Tuning a minibinder against a pentapeptide repeat protein

The target, a pentapeptide repeat-containing protein from Actinomycetes: MAPHRQTFVDCLLRDVDFAGAALTGVSFPGTTLDGVDFTKATLTRVDLSEATALGITSGVAALKGATISTPQLLDIAPALAQHIGLTVKDA

The starting binder, 83 residues long: LLNFPPEPGDYTFRALEIRIRRDPDDPDIRIVRATKEDPATGEDFTATLSFPFSDDPDRHGIAIAATIARLQELLDARIAANQ

This is the structural model for those sequences.
Amino acid sequence: MAPHRQTFVDCLLRDVDFAGAALTGVSFPGTTLDGVDFTKATLTRVDLSEATALGITSGVAALKGATISTPQLLDIAPALAQHIGLTVKDA
Amino acid sequence: LLNFPPEPGDYTFRALEIRIRRDPDDPDIRIVRATKEDPATGEDFTATLSFPFSDDPDRHGIAIAATIARLQELLDARIAANQ
């Protein structure tokens, strides 16, 4: 039996600890993520592309298989850089 | 008064602020805080629920749904008091 779906419409997820959680079939239409922790989470069929913002504090590796938009790629770029160990300096 | 036993299901959550944090005294407990603004008055209503962490993919959805049911009870009680 497939897990159930959860949809967050026009919500604000502020300081949300999803560390170690299993999230399946979750979407965030019009929702702002502001300080969400995905460390060691398992995301299956999670669609982030309709979220207004992706403020992810930790666990970008858990986004494997998730769907994002091009503007959202820019939102998470600092977290991705930190995850792979890049040093980012002003030019 | 809603009697809303938590059960698995598809849930849609609308126009809420949701915060989930660890209980500082018990790493296996999570605390959900759900806040909704009453559109008529601008007053915020907040409900809180503690739930045991689980890797069951329905656990967080059930916990949030139960918290929202409590929030709805608070709103309904306010409406009744205004009658």
């Amino acid at each position: 039996m497939a897990p159930h779906r959860q949809t967050f419409v026009d919500c604000l997820l502020r300081d949300v600890d999803f560390a170690g959680a299993a999230l399946t079939g979750v979407s965030f239409p019009g929702t702002t993520l502001d300080g969400v922790d995905f460390t060691k989470a398992t995301l299956t069929r999670v669609d982030l592309s309709e979220a207004t913002a992706l403020g992810i504090t930790s666990g970008v590796a858990a986004l494997k298989g998730a769907t994002i938009s091009t503007p959202q790629l820019l939102d998470i770029a600092p977290a991705l850089a930190q995850h792979i160990g890049l040093t980012v300096k002003d030019a | 008064l809603l009697n809303f036993p938590p059960e698995p299901g598809d849930y849609t959550f609308r126009a809420l602020e949701i915060r989930i944090r660890r209980d500082p005294d018990d790493p296996d407990i999570r605390i959900v805080r759900a806040t909704k603004e009453d559109p008529a008055t601008g007053e915020d209503f907040t409900a809180t629920l503690s739930f045991p962490f689980s890797d069951d993919p329905d656990r967080h959805g059930i916990a949030i749904a139960a918290t929202i049911a409590r929030l709805q009870e608070l709103l309904d009680a306010r409406i009744a008091a205004n009658q």

The site is a stretch of short strands and loops on the target, roughly R5 to A22. The binder's first two strands hydrogen-bond to it backbone to backbone, while a binder helix and a nearby loop rest against target F8, F18, A21 and their neighbours. All structures and binding changes here are computed, not measured in the lab. Mutations are always in the binder, and each trial is built on and compared with the current lead, initially the starting design.

Trial 1. As for F13Y+L16H, the binder ends up with far weaker predicted binding. No reliable pose emerges. In the current lead, binder F13 lies against target F8, and binder L16 pairs its backbone with target L12. Both replacements add polarity, which may be costly on burial, but either could be responsible.

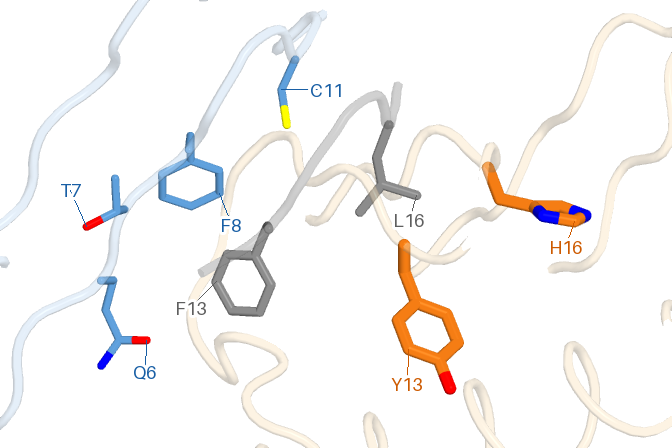
F13Y+L16H overlaid on the earlier pose near target Q6, T7, F8 and C11, with old side chains gray, new ones orange and target residues blue. Each close-up shows one of several predicted models, with close polar atoms joined by dashes; some don't hold up in repeat predictions, and the text doesn't count them.

Trial 2. In our computational screen, L2I+R22K is predicted to leave binding about unchanged. Binder position 2 has no lasting contact with the target either way. At position 22, lysine keeps arginine's salt bridge to target D17, suggesting that either positive side chain will do. The current lead stays.

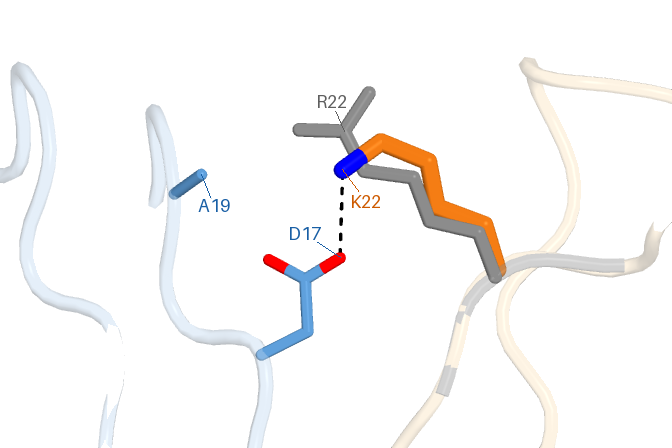
R22K beside target D17 and A19.

Trial 3. The binder with A15N+L16F is predicted to fall far short of the current lead. Binder A15 and L16 sit where the chain turns into its second strand, making backbone hydrogen bonds to target V9 and L12. Bulkier side chains might distort that turn, though the variant has no dependable pose to inspect.

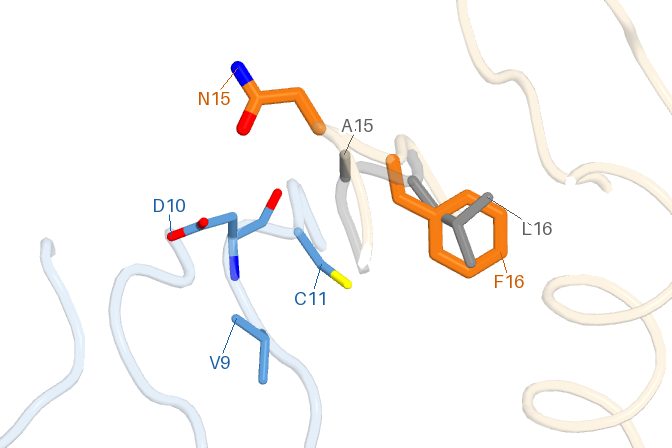
A15N+L16F near target V9, D10 and C11.

Trial 4. With D10F+R19H, modelled binding ends up much worse. Binder D10 hydrogen-bonds to the backbone of target R5, which a phenylalanine side chain cannot do. Binder R19 forms a salt bridge with target D15, which a mostly neutral histidine would struggle to keep. The variant cannot be placed confidently, so these remain possible causes only.

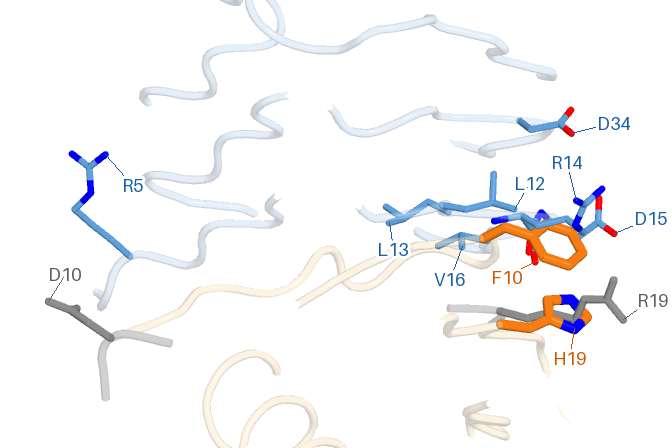
D10F+R19H overlaid on the earlier pose near target R5, R14, D15 and neighbouring residues.

Trial 5. Our screen predicts little change in binding for D10G+H60F. Glycine gives up the hydrogen bond to target R5 and only grazes that residue, while phenylalanine covers target F18 and A21 as histidine did. Nearby contacts shift in both directions. The aspartate at binder position 10 looks dispensable, but the variant is not kept.

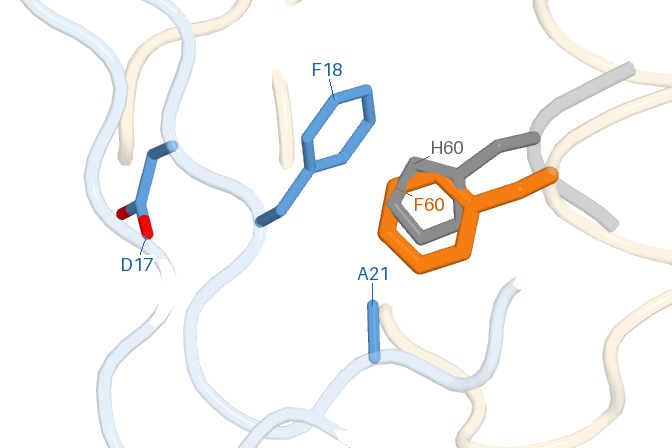
H60F with target D17, F18 and A21.

Trial 6. The binder with E17K+F53I is expected to badly underperform the current lead, and has no trustworthy pose. Binder E17 forms a salt bridge with target R14, so lysine would turn attraction into repulsion. Isoleucine may also cover target G20 and A21 less well than the flat ring of binder F53. The effects cannot be separated.

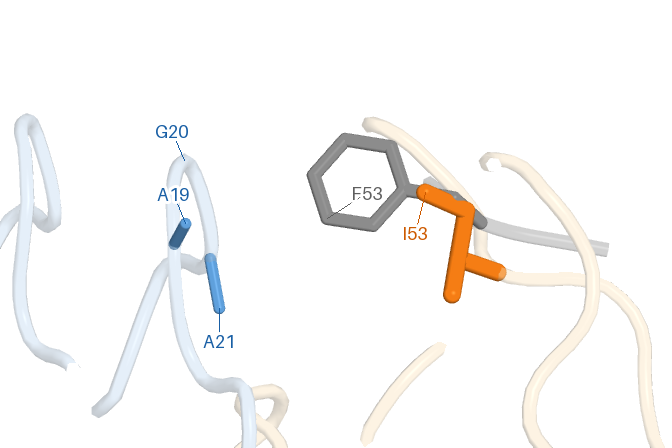
F53I overlaid on the earlier pose near target A19, G20 and A21.

Trial 7. As for F13L+E17W, predicted binding improves. Leucine keeps the backbone bonds to target T7 and V9 and still rests on target F8. Tryptophan gives up the salt bridge to target R14 but offers target L12 a broad nonpolar face. Binder R19 loses its unfavorable closeness to target R14, and binder P8, D10 and Y11 gain contacts with target H4 or Q6. Neither mutation can be credited alone, and both enter the current lead.

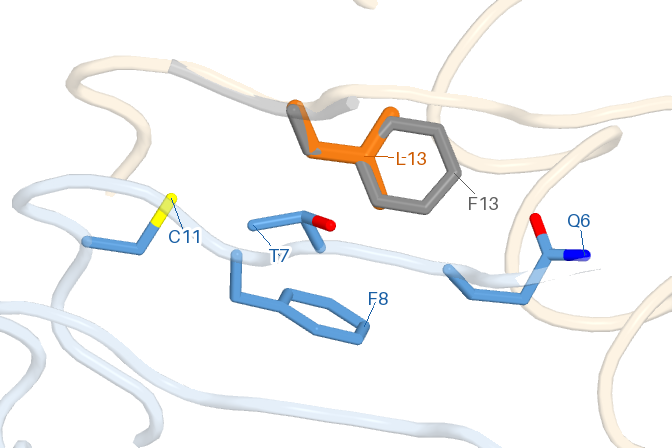
F13L among target Q6, T7, F8 and C11.

Trial 8. In the screen, L16A+I64V is predicted to weaken binding. Alanine preserves the backbone pairing with target L12. In the helix, however, binder I64 rests on target F18, whereas the shorter valine leaves it and merely brushes target Q6. Hydrogen bonds to target H4 and Q6 also disappear. Lost nonpolar packing is a plausible cause.

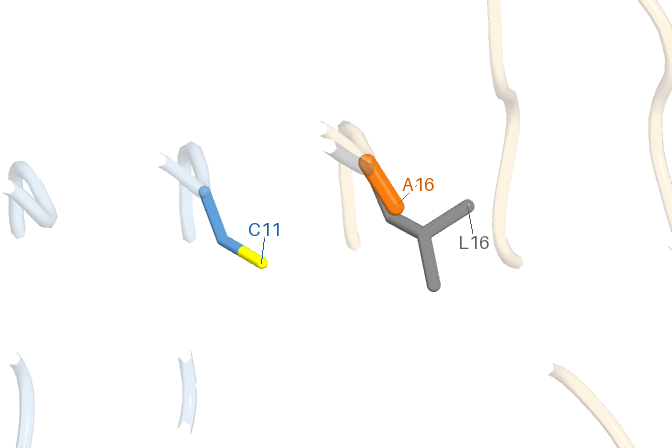
L16A next to target C11.

Trial 9. The binder with L16A+I62K is predicted to roughly match the current lead, which stays. Alanine again holds the backbone pairing. Lysine drops the contact that binder I62 makes with target H4, while binder Y11 picks one up there. Since L16A is tolerated here, I64V becomes the likelier cause of the previous decline.

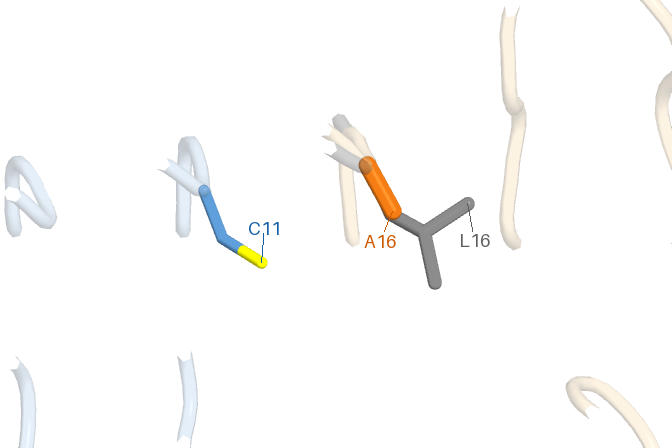
L16A next to target C11.

Trial 10. With L16R+W17L, the binder ends up binding worse in the prediction. Arginine retains the backbone bond to target L12, and leucine still touches that residue, but hydrogen bonds to target H4 and Q6 are lost farther away. The smaller nonpolar surface at binder position 17 or the new charge at 16 could matter; the contacts do not settle it.

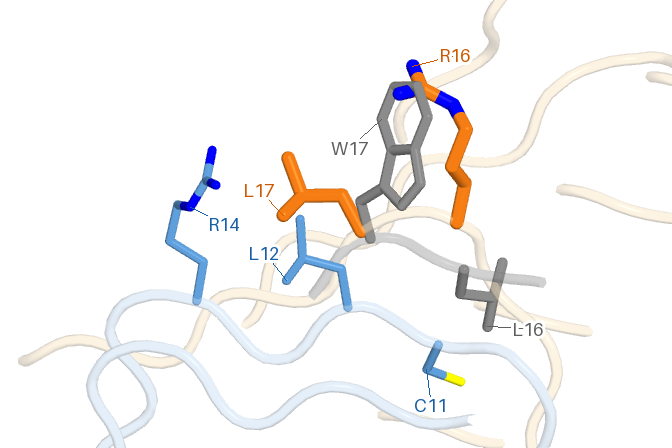
L16R+W17L near target C11, L12 and R14.

Trial 11. Our screen predicts that T12N+I18R weakens binding sharply, leaving no reliable pose. Binder T12 only skims target T7 and V9. Binder I18, by contrast, nestles among target F8, C11 and L13 while its backbone pairs with target L12 and R14. A charge in that oily patch is the more obvious suspect.

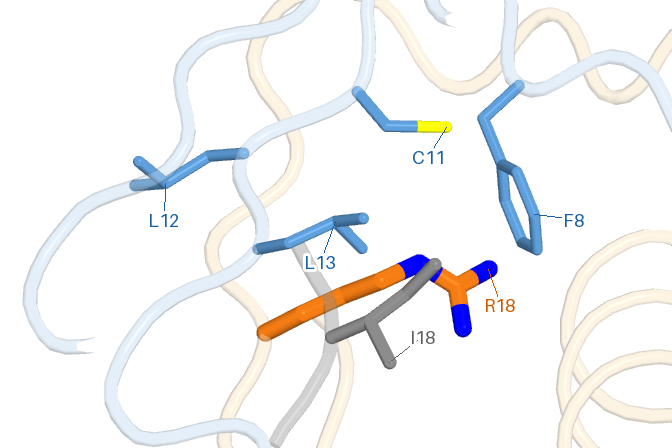
I18R among target F8, C11, L12 and L13.

Trial 12. The binder with I18M+I20Y is predicted to trail the current lead by a wide margin. Methionine keeps the backbone pairing and still meets target F8 and L13, though not C11. Tyrosine still touches target V16 but loses the backbone bond that binder I20 makes to target D17. Its large ring may pry apart the end of the pairing, although methionine could contribute too.

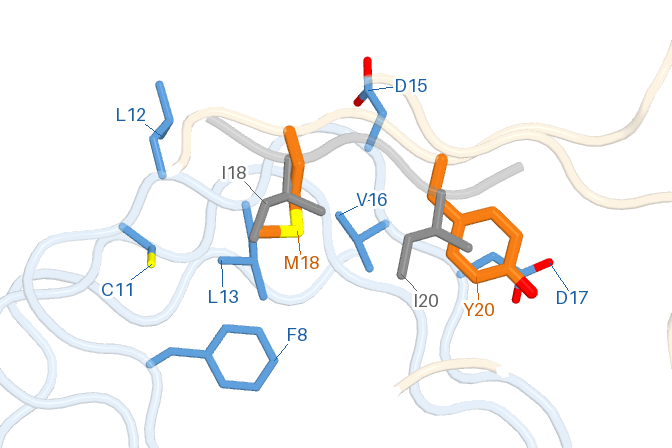
I18M+I20Y along target F8, L13, V16, D17 and neighbouring residues.

Trial 13. As for L13M+I18L, modelled binding ends up about as before, so neither is kept. Methionine reproduces the contacts of binder L13 with target T7, F8 and V9. Leucine at binder position 18 keeps its backbone bonds and its packing against target F8 and L13. It also loses target C11, so that loss alone probably does not explain trial 12.

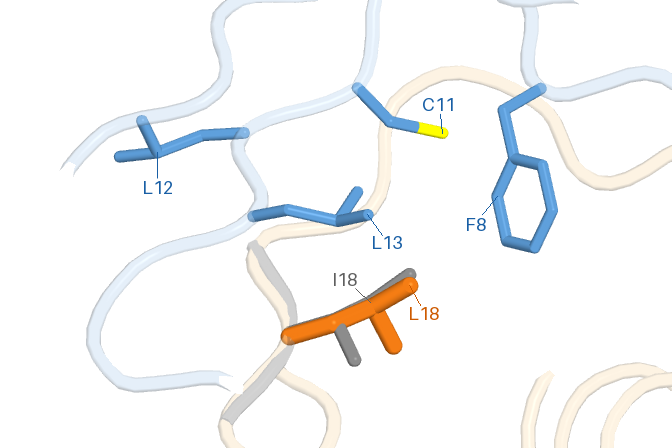
I18L among target F8, C11, L12 and L13.

Trial 14. In the screen, F53M+I68Y is predicted to reduce binding. Binder F53 lies on target G20 and A21, which methionine hardly reaches, while tyrosine meets target F8 as binder I68 did. Binder R30 gains a salt bridge to target D17, but hydrogen bonds to target H4 and Q6 go. Either poorer cover of the target loop or crowding at target F8 could be the reason.

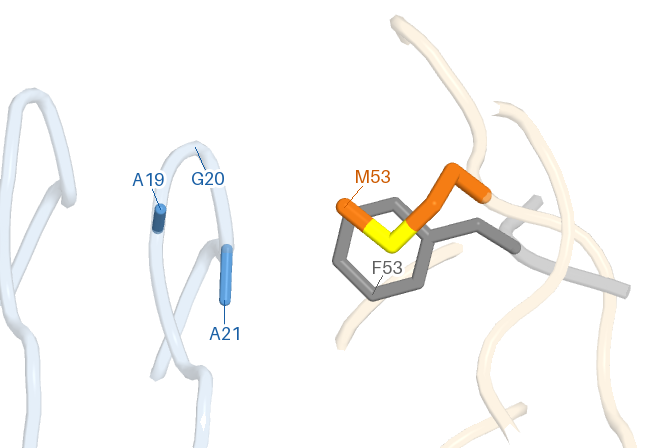
F53M near target A19, G20 and A21.

Trial 15. The binder with I18R+A65T is expected to perform far below the current lead, with no dependable pose. Binder A65 sits against target Q6, where threonine might be cramped. Still, I18R has now accompanied the same collapse with different partners, which points toward the cost of burying a charge by target F8 and L13.

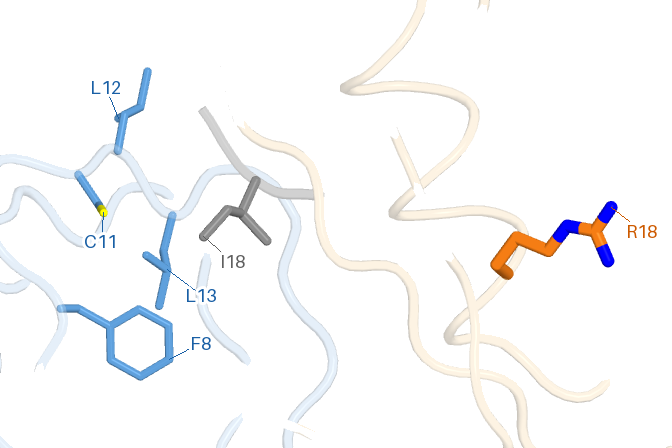
I18R overlaid on the earlier pose near target F8, C11, L12 and L13.

Trial 16. With D10P+D58E, the binder ends up with stronger predicted binding. Proline trades aspartate's hydrogen bonds to target H4 and R5 for packing against target R5, and may stiffen the binder loop. Glutamate just reaches target A22, where aspartate had no stable contact. Binder P8 and P57 gain backbone bonds to target Q6 and A22, and binder R30 bridges to target D17, although binder G9 and Y11 lose their bonds to target Q6. The credit cannot be divided, and both mutations are kept.

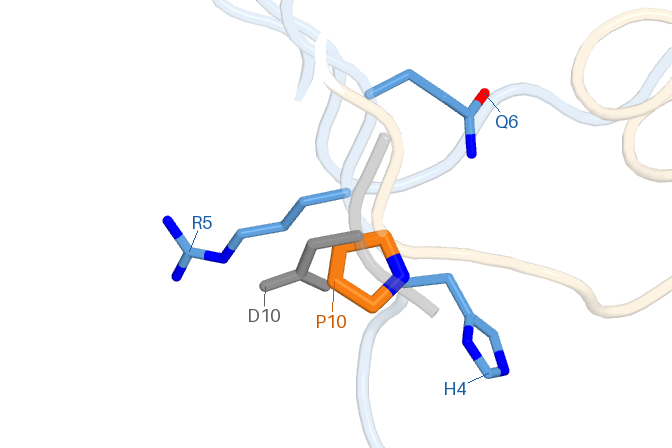
D10P beside target H4, R5 and Q6.

The best design overall carries D10P+F13L+E17W+D58E, has a confidently modelled interface, and is predicted to bind far better than the start: LLNFPPEPGPYTLRALWIRIRRDPDDPDIRIVRATKEDPATGEDFTATLSFPFSDDPERHGIAIAATIARLQELLDARIAANQ

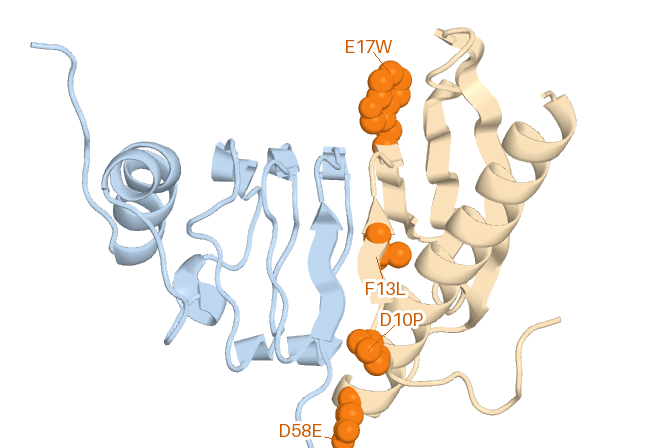
The final complex, with the target pale blue, the binder pale orange and side chains that differ from the start as orange spheres.

What does this target want? The predictions favor continuous backbone pairing, with binder positions 11, 13, 15, 16, 18 and 20 running along the target from R5 to D17. Nonpolar side chains back this up: leucine or methionine at binder 13 and isoleucine or leucine at 18 against target F8, isoleucine at 20 on target V16, and isoleucine at 64 and 68 on target F18 and F8. Tryptophan at binder 17 over target L12 and proline at 10 against target R5 belong to the favored design, though each arrived with another mutation. Positive residues at binder 21, 22 and 30 complement target D15 and D17.

Above all, the predictions argue against arginine at binder 18. More tentatively, since mutations came in pairs, they disfavor aromatic rings at binder 16 and 20, lysine at 17 near target R14, shortening binder I64 and replacing binder F53.